# A nanobody against an IclR family regulator

The surface this nanobody covers includes a helix rich in polar side chains, a neighbouring hydrophobic patch, and a long loop carrying several negative charges. It belongs to an IclR family transcriptional regulator domain-containing protein from Actinomycetes, and the sequence shown may be just one domain.

Target sequence: PQTLVTDVGVRLPAHLTATGRAILAHLSRPHVRALFPGPAAFPMRTDRGPAGPAQLRQLLRAETERGWAVEDGYVTAGFATVADAVFDHGGHPIAAVGVTLRHHCPDDAIECGQTWPQLAGRVKVTAAALTAALHGRRGGS

Starting nanobody: EVQLVESGGGLVQAGESLRLSCAASGSLSSVDSVGWYRQPPGKQREGVAAIIDGVTKRYAESVKGRFAISKANAKNTVYLQMNSLRPEDTAVYYCKVQKGDNFYWGQGTQVTVSS

Computed backbone of the complex, before any changes:
């Protein structure tokens, strides 16, 4: 995967992308609310994904506890992304590493769209290596 | 170590509705998924409905438009609203929660739909 150094000037990280939410999950709740204050801040691309502040908060809480972000068909049907954040020396999330895979869920599969923990493990190793190269540290340690 | 207890099963006639509840002993606000499964008589357990990552709802084709899953985090409870019930919906219904690498199952509640 490509090394990503995302410009901190991205003011409205995408609520639909795993890379965007990997960053959002490490921002304060007031900061996230400022970026996503109401329904107009939640344009949707498919019938999947968080469409409002309460749904975004629930998803970010789960992703924070899990330790990585997942997006499955929120942007493009048939594609999923697993992502984790890269941190600067102050512990701020400044970029994310993501891997996109083709994933097609038949209509009768109710828990198709797993969290891909083995793939996430590899993403996290890469994200940690980038954080170390930037002399950064993961927040909350 | 989430304990799950289902309730709301029973005997109903075809066309009627039931609402199943699954009470959790711990918080559901950060779990990876919640779901309902069922085991019809003489058959293997099959998926019915799930909420993935707290936002995406999925349903088995046989229940789409008739069943609705929801989660009330303040009550640590998952629900399955079952409308327009059919005899083929007869099964033991199980609640499942996934948190990280751990899966938690309830004891099941019997739903019997008579013609």
């Amino acid at each position: 995967p490509q090394t990503l150094v995302t410009d901190v000037g991205v003011r409205l990280p995408a609520h639909l992308t795993a890379t965007g939410r990997a960053i959002l999950a490490h921002l304060s709740r007031p900061h996230v609310r400022a970026l996503f204050p109401g329904p107009a801040a939640f344009p949707m691309r498919t019938d999947r994904g968080p469409a409002g502040p309460a749904q975004l908060r629930q998803l970010l809480r789960a992703e924070t506890e899990r330790g990585w972000a997942v997006e499955d068909g929120y942007v493009t049907a048939g594609f999923a992304t697993v992502a984790d954040a890269v941190f600067d020396h102050g512990g701020h999330p400044i970029a994310a590493v993501g891997v996109t895979l083709r994933h097609h869920c038949p209509d009768d599969a109710i828990e198709c769209g797993q969290t891909w923990p083995q793939l996430a493990g590899r993403v996290k190793v890469t994200a940690a290596a980038l954080t170390a190269a930037l002399h950064g540290r993961r927040g909350g340690s | 170590e989430v304990q799950l207890v289902e309730s709301g099963g029973g005997l109903v006639q075809a066309g009627e509705s039931l609402r199943l509840s699954c009470a959790a002993s711990g918080s559901l606000s950060s779990v990876d998924s919640v779901g309902w499964y069922r085991q019809p008589p003489g058959k293997q357990r099959e998926g019915v409905a799930a909420i993935i990552d707290g936002v995406t709802k999925r349903y088995a084709e046989s229940v789409k438009g008739r069943f609705a899953i929801s989660k009330a985090n303040a009550k640590n409870t998952v629900y399955l609203q079952m409308n327009s019930l059919r005899p083929e919906d007869t099964a033991v219904y199980y609640c499942k929660v996934q948190k990280g690498d751990n899966f938690y199952w309830g004891q099941g509640t019997q739903v019997t739909v008579s013609s």

None of these binders has been made or assayed, so all structures and outcomes are computed. Numbering runs sequentially along each chain, without an antibody scheme. Every mutation is in the binder, and each trial is built on and compared with the running best.

At the start, the binder's three recognition loops, CDR1, CDR2 and CDR3, all touch the target helix. Its Ser33, Tyr37 and Lys96 converge on Glu111 in the target's acidic loop.

## The helix and the hydrophobic patch

What does Asp32→Glu + Val55→Ile, in CDR1 and CDR2, do to the starting design?

Predicted binding is stronger, and this becomes the running best. Val55 rests against target Gln55, whereas the larger isoleucine also reaches target Gly49, Pro50 and Leu59. Position 32 gives up its salt bridge to target Arg66, and target Glu65 trades a salt bridge with binder Lys99 for a hydrogen bond with binder Ser29. Fuller packing at 55 may outweigh the lost charge pairs, though neither mutation is tested alone.

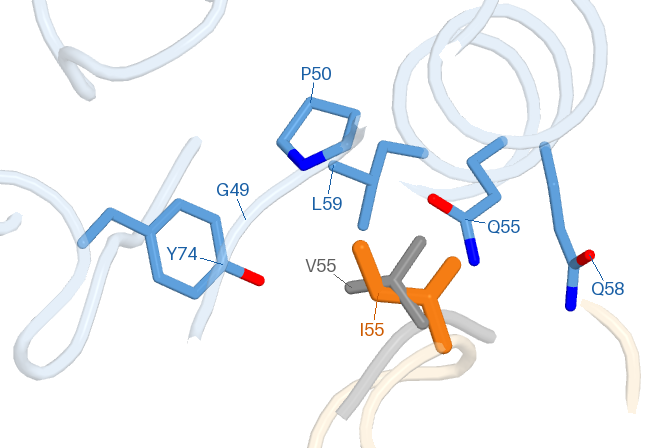
Val55→Ile, with the old side chain gray, the new one orange, and target residues including Pro50, Gln55 and Leu59 blue. Only one of the repeated predictions is pictured each time, with dashes for its possible hydrogen bonds; some don't hold up in repeat predictions, and the text doesn't count them.

How does Asp53→Leu, in CDR2, fare on its own?

Predicted affinity increases, and leucine is carried forward. The aspartate hydrogen-bonds to target Tyr74, while leucine lies against target Val70 and Trp116. These nonpolar neighbours probably suit a hydrocarbon better than a carboxylate, which is costly to remove from water. Binder Ile55 also picks up contact with target Tyr74.

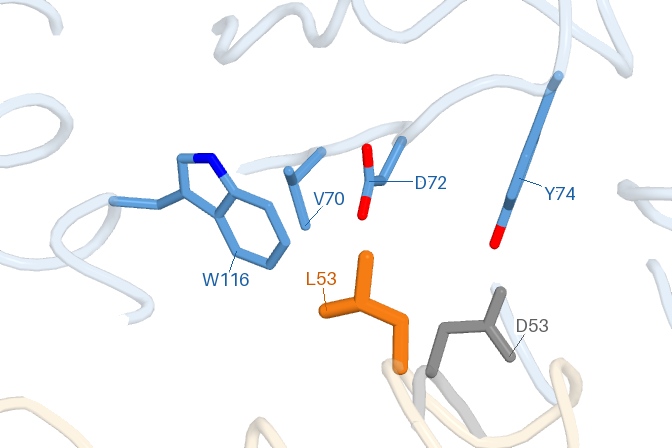
Asp53→Leu beside target Val70, Asp72, Tyr74 and Trp116.

## The acidic loop and the helix face

What follows from Ser30→His + Arg58→His + Lys96→Pro + Asp101→His, spread over all three CDRs?

The result is a large predicted loss, and the running best stands. The binder can no longer be placed reliably, so its new contacts are unknown. Beforehand, Ser30 sits on the target helix, Arg58 hydrogen-bonds to the backbone of target Ala109, and Lys96 pairs with target Glu111. Proline cannot make that salt bridge and may distort the backbone, but any of the four mutations could contribute.

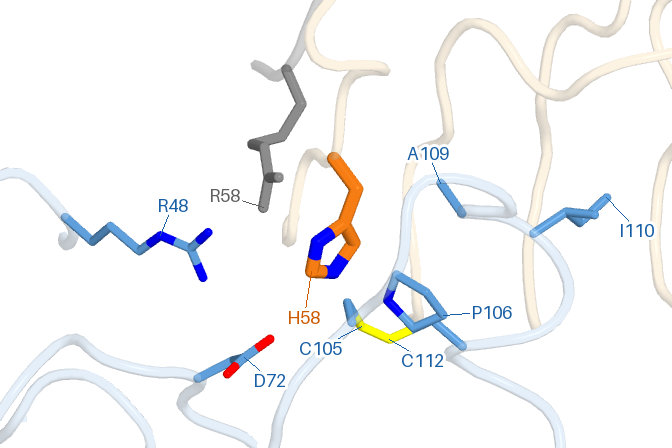
Arg58→His with target Arg48, Pro106, Ala109 and Ile110.

Does Ser27→Arg + Ile52→Lys, adding positive charge to CDR1 and CDR2, help or hurt?

It is expected to hurt and is not kept. Arg27 turns a glancing contact with target Glu65 into a salt bridge, and Lys52 hydrogen-bonds to the backbone of target Ala109 and Ile110. However, target Glu111 loses both the packing of binder Ile52 and a hydrogen bond from binder Ser33. The new polar contacts may not repay that disruption.

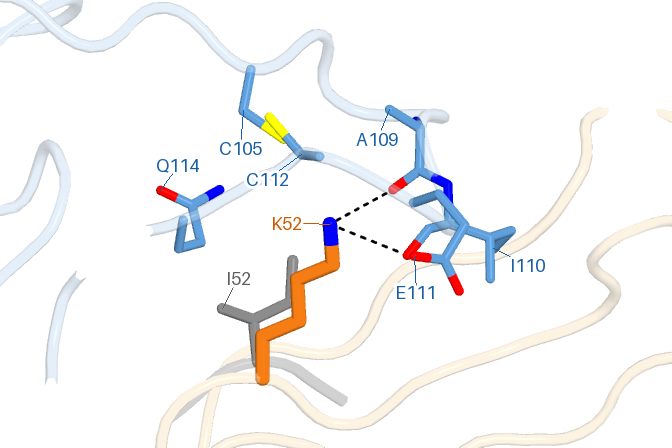
Ile52→Lys near target Ala109, Ile110 and Glu111.

What is the effect of Ser29→Arg + Gly54→Gln + Ile55→Val + Asp101→Gly?

Predicted binding is about the same, so the running best stays. In CDR1, position 29 exchanges its hydrogen bond to target Glu65 for contact with the like-charged target Arg61. In CDR2, Gln54 leans on target Ala62 in place of glycine's backbone bond to target Gln58, while Val55 retains only target Gln55 and Leu59. Position 101 remains peripheral. Gains and losses may be cancelling.

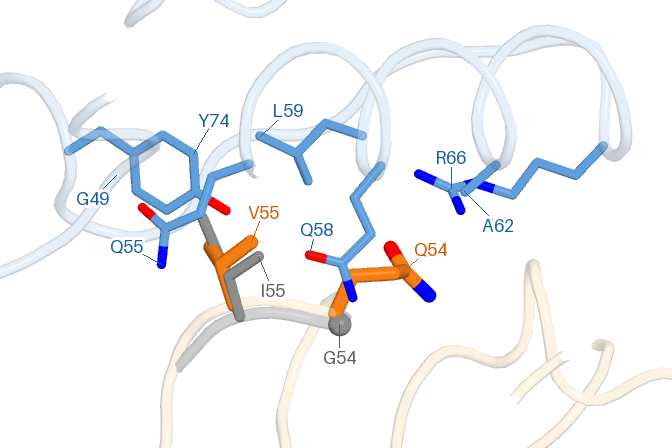
Ile55→Val + Gly54→Gln along target Gln55, Gln58, Leu59 and Ala62.

How does the design respond to Arg58→Tyr + Lys96→Ile, in CDR2 and CDR3?

Predicted affinity decreases sharply, and the pair is dropped. No dependable bound arrangement emerges. Both original side chains engage the target's acidic loop, Arg58 at the Ala109 backbone and Lys96 at Glu111, so removing both positive charges plausibly loosens the hold on that loop.

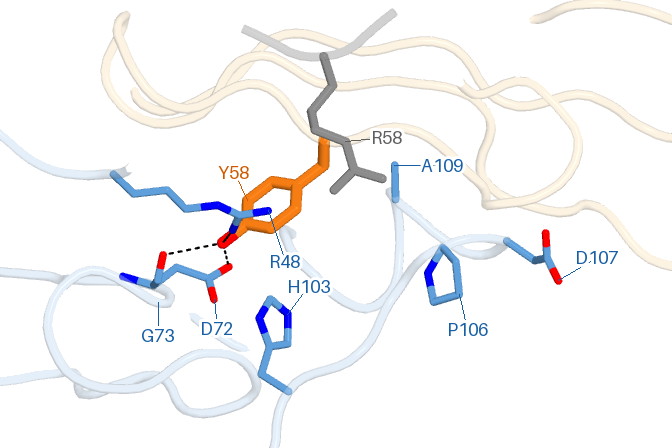
Arg58→Tyr among target Arg48, Pro106, Asp107 and Ala109.

What about Ser29→Ala + Thr56→Leu, in CDR1 and CDR2?

Predicted binding is much weaker, and neither is retained. Alanine lacks the hydroxyl that bonds to target Glu65 and only grazes the helix. Leu56 touches target Arg48 just as threonine does, while binder Ile55 slips off target Tyr74. These modest changes do not fully explain so large an effect.

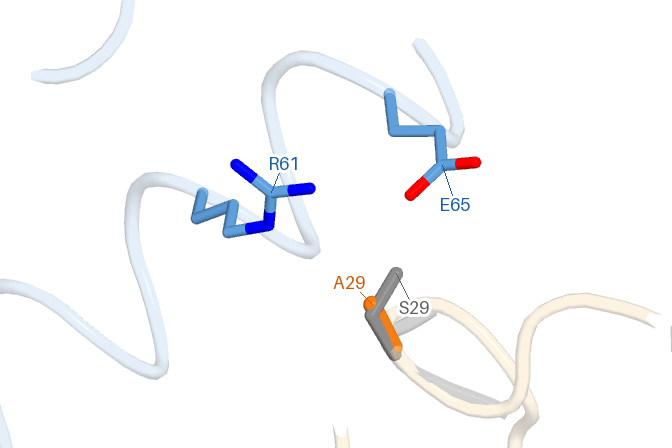
Ser29→Ala next to target Arg61 and Glu65.

Where does Ile55→Leu + Gln98→Glu leave the design?

Predicted affinity is essentially unchanged, and the running best remains. Leucine keeps isoleucine's contacts apart from target Tyr74, suggesting that this CDR2 position accepts either shape. In CDR3, Glu98 loses a hydrogen bond to the backbone of target Gln114 and brings negative charge near target Glu111. A new bond from binder Arg58 to the backbone of target Pro106 may compensate.

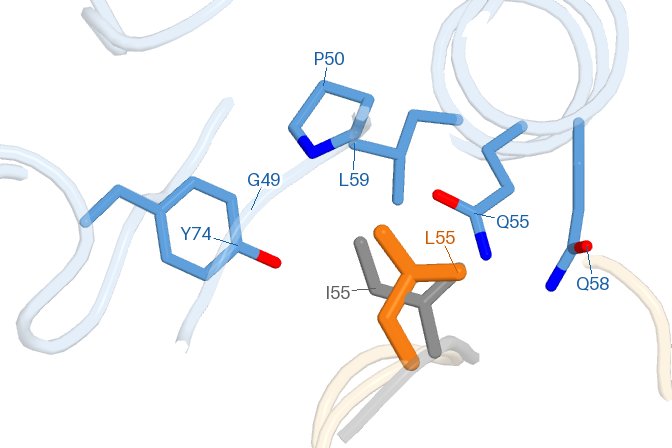
Ile55→Leu against target Gly49, Pro50, Gln55, Leu59 and Tyr74.

## The surface beneath CDR2

What comes of Ala50→Tyr + Leu53→His + Arg58→Ile + Gly100→Val?

The set is predicted to impair binding severely and is discarded. In the running best, Ala50 fits against target Ile110 and Glu111, Leu53 covers the hydrophobic patch, and Arg58 bonds to the acidic loop. Crowding at 50, added polarity at 53 and lost charge at 58 are all possible causes, but the modelled complex is too uncertain to distinguish them.

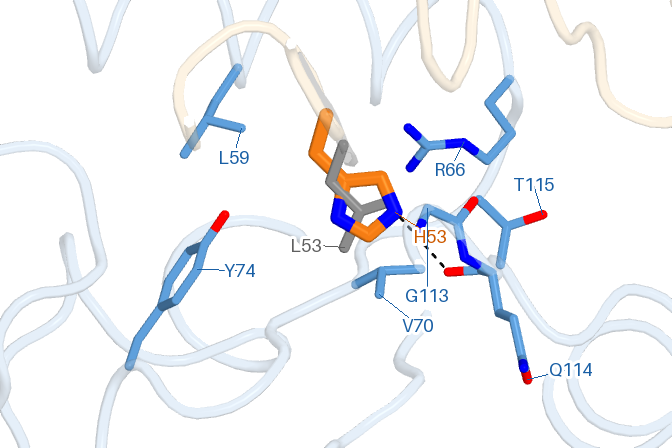
Leu53→His with target Leu59, Arg66, Val70 and Tyr74.

How does Gly54→Thr + Arg58→Tyr, both in CDR2, compare with the running best?

It gives a predicted loss and is set aside. Thr54 touches target Gln58 and Leu59, but the backbone hydrogen bond at that position disappears. Tyr58 merely brushes target Asp107, giving up arginine's bond to target Ala109 and contact with Ile110. The setback is milder than when Tyr58 accompanies Lys96→Ile, which hints that binder Lys96 matters too.

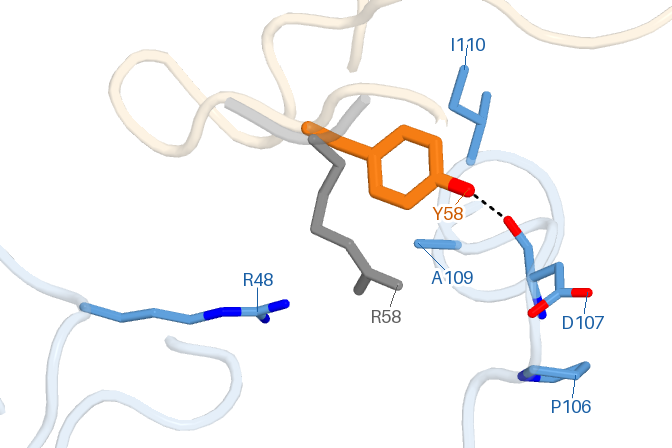
Arg58→Tyr beside target Asp107, Ala109 and Ile110.

What happens with two methionines, Leu53→Met + Arg58→Met?

Predicted binding is weaker, so both are left behind. Met53 keeps target Val70 but exchanges Trp116 for Trp68. Met58 preserves contact with target Ile110 but cannot donate arginine's hydrogen bond. Nonpolar contact alone may be insufficient at 58, although the shift at 53 could also be responsible.

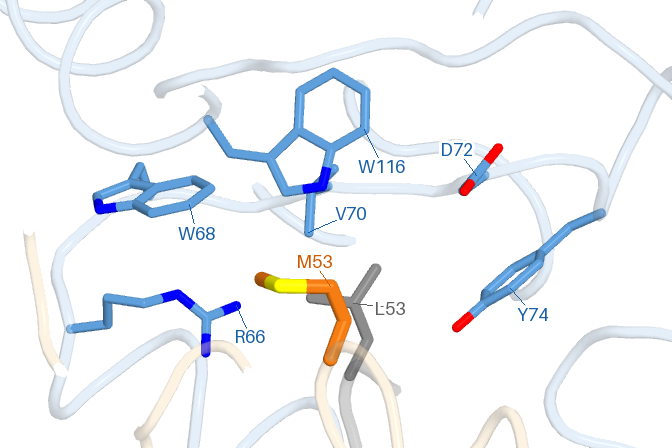
Leu53→Met near target Trp68, Val70 and Trp116.

Which way does Leu53→Tyr + Asp101→Asn move the prediction?

Predicted affinity decreases, and the running best holds. Tyrosine keeps leucine's partners and adds target Arg66 and Trp68, while Asn101, like the aspartate, only skims target Pro117 and Gln118. The contacts offer no clear explanation, a reminder that touching more residues need not mean fitting better.

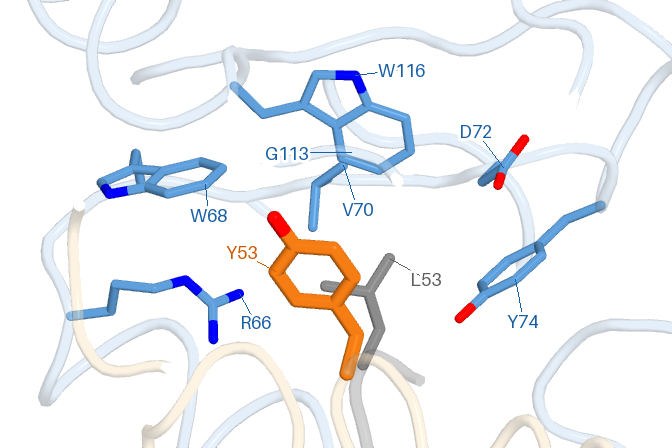
Leu53→Tyr among target Arg66, Trp68, Val70 and Trp116.

What does Thr56→Tyr + Arg58→Asp do within CDR2?

This pair is expected to hurt badly and goes no further. No trustworthy placement of the binder is found. Tyrosine adds bulk where threonine meets target Arg48. Aspartate might seem a good partner for that arginine, but it removes the hydrogen bond donor to target Ala109 and may be repelled by the acidic loop.

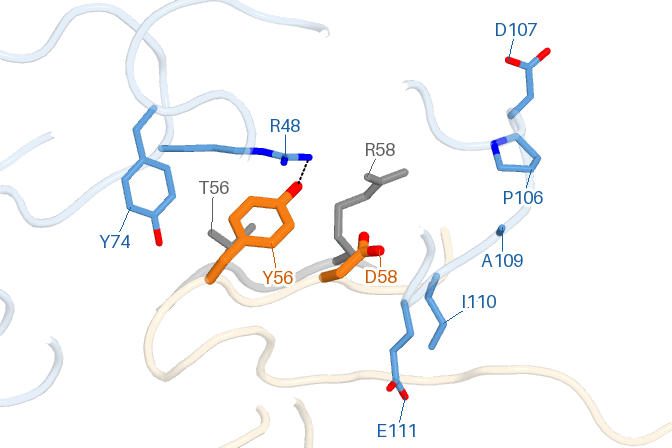
Thr56→Tyr + Arg58→Asp with target Arg48, Asp107, Ala109 and Ile110.

How does Ser30→Pro + Glu32→Met + Leu53→Gly + Gly100→Arg turn out?

There is a large predicted loss, with no reliable complex, and the set is rejected. Binder Glu32 and Gly100 hardly engage the target beforehand, so suspicion falls more on the other two. Proline restricts the backbone where Ser30 bonds to target Arg66, and glycine removes the side chain covering target Val70 and Trp116.

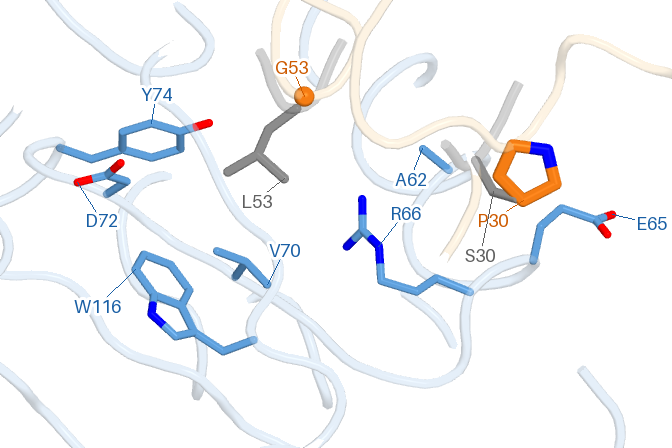
Ser30→Pro + Leu53→Gly near target Glu65, Arg66, Val70 and Trp116.

What is the result of Ile55→Ala alone?

Predicted binding is far weaker, so isoleucine stays. It spans target Gly49, Pro50, Gln55, Leu59 and Tyr74, whereas the alanine variant has no well-defined position on the target. Here the effect belongs to one mutation. A methyl group is probably too small for a site where valine, leucine and isoleucine all make contact.

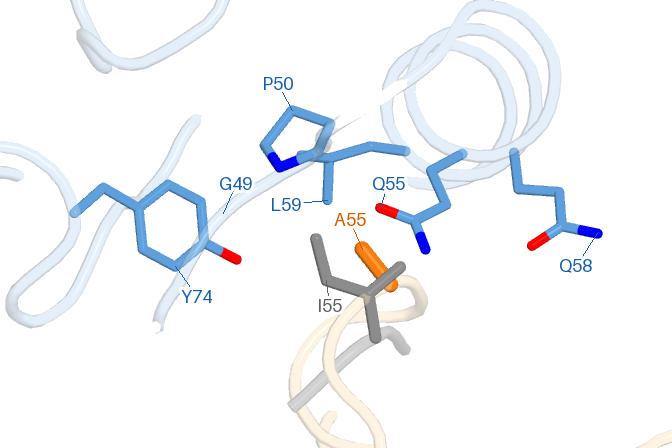
Ile55→Ala facing target Gly49, Pro50, Gln55, Leu59 and Tyr74.

## CDR1 along the helix

What does Ser29→Ile + Asp101→Gly, in CDR1 and CDR3, bring?

It brings a predicted gain and becomes the running best. Isoleucine replaces serine's hydrogen bond to target Glu65 with packing across Arg61, Ala62 and Glu65. Even charged residues have hydrocarbon stems that a nonpolar side chain can cover. Gly101 scarcely reaches target Pro117 and also appears in an earlier neutral trial, so Ile29 is the likelier contributor, though it is not isolated.

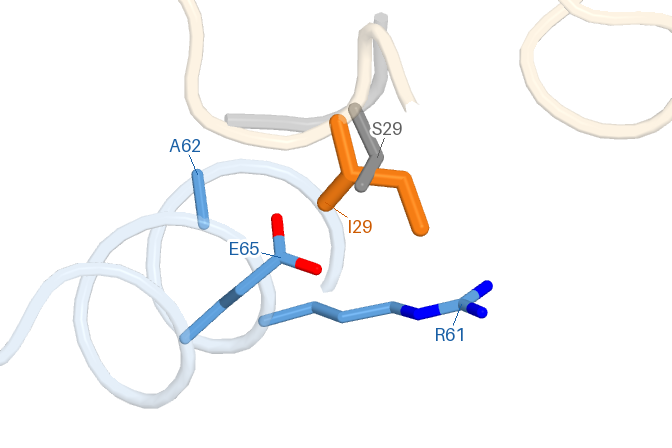
Ser29→Ile against target Arg61, Ala62 and Glu65.

How does Ser30→Asn + Gln98→Tyr, in the same two loops, perform?

It is predicted to impair binding and is not adopted. Asn30 still lies on target Ala62, Glu65 and Arg66, but exchanges serine's hydrogen bonding with Glu65 for a backbone bond to Arg66. Tyr98 reproduces glutamine's contacts with target Gln114. The visible difference is at 30, suggesting that the small serine suits the helix better.

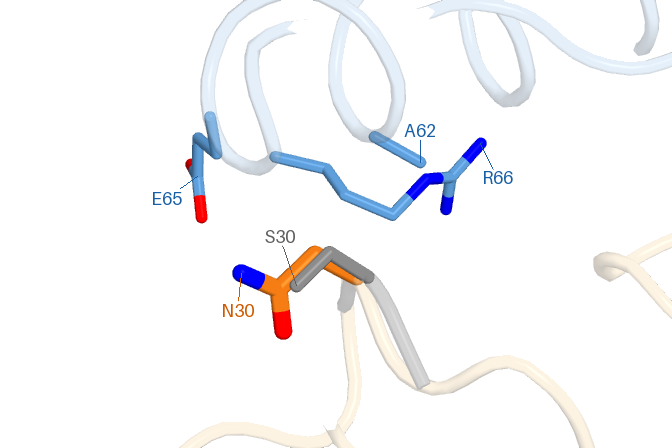
Ser30→Asn beside target Ala62, Glu65 and Arg66.

## Between the strand and the acidic loop

What is the outcome of Ile52→Tyr + Arg58→Lys + Asn102→Asp + Phe103→Asn, in CDR2 and CDR3?

Predicted affinity increases, and all four are kept. Ile52 rests on target Glu111 and Trp116, whereas tyrosine packs against target Asp72 and Cys105 and hydrogen-bonds to Asp72 and Trp116. Lys58 preserves the positive charge and the bond to target Ala109, adding another to the backbone of Pro106. Binder positions 102 and 103 make no lasting target contact before or after. The new CDR2 bonds plausibly outweigh losses such as binder Ser33's bond to target Glu111, but the credit belongs to the set.

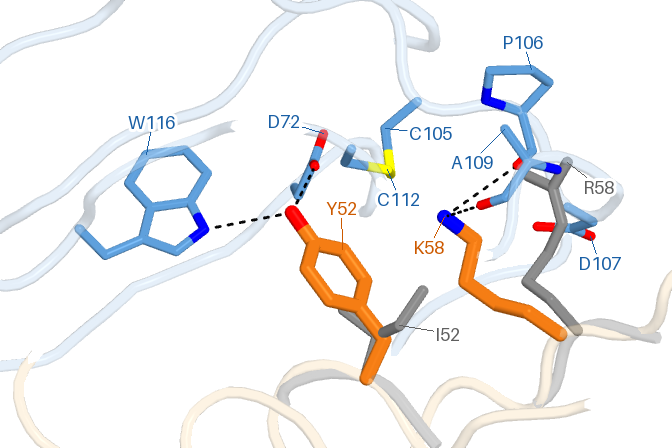
Ile52→Tyr + Arg58→Lys with target Asp72, Cys105, Pro106, Ala109 and Trp116.

## The whole interface

The overall best carries Ser29→Ile + Asp32→Glu + Ile52→Tyr + Asp53→Leu + Val55→Ile + Arg58→Lys + Asp101→Gly + Asn102→Asp + Phe103→Asn. Its predicted binding is far stronger than that of the start, and its interface is modelled with confidence.

Final nanobody: EVQLVESGGGLVQAGESLRLSCAASGSLISVESVGWYRQPPGKQREGVAAIYLGITKKYAESVKGRFAISKANAKNTVYLQMNSLRPEDTAVYYCKVQKGGDNYWGQGTQVTVSS

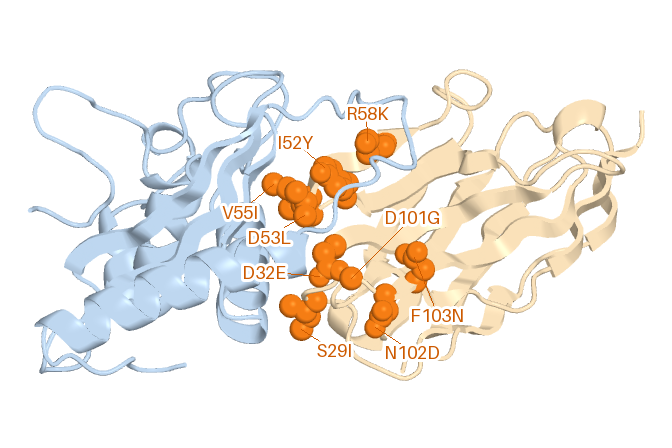
The final complex, with the target pale blue, the binder pale orange, and side chains that differ from the start as orange spheres.

The predictions favor a binder anchored by aliphatic side chains in CDR2. Single mutations give the clearest evidence: leucine at 53 beside target Val70, and a side chain of about isoleucine's size at 55 against target Pro50 and Leu59. Combined mutations also support Tyr52 bonding to target Asp72 and Trp116, and Ile29 with the small, polar Ser30 along the helix.

At the target's acidic loop, the predictions favor positively charged hydrogen bond donors: lysine or arginine at binder position 58 for the loop backbone, and binder Lys96, alongside framework Tyr37, for target Glu111. Every trial that removes the positive charge at 58 or 96 gives a predicted loss, although each includes other mutations. The changes to avoid are those charge removals, shrinking 55 to alanine, and putting aspartate at 53, where glycine, histidine, methionine and tyrosine also appear only in designs with weaker predicted binding.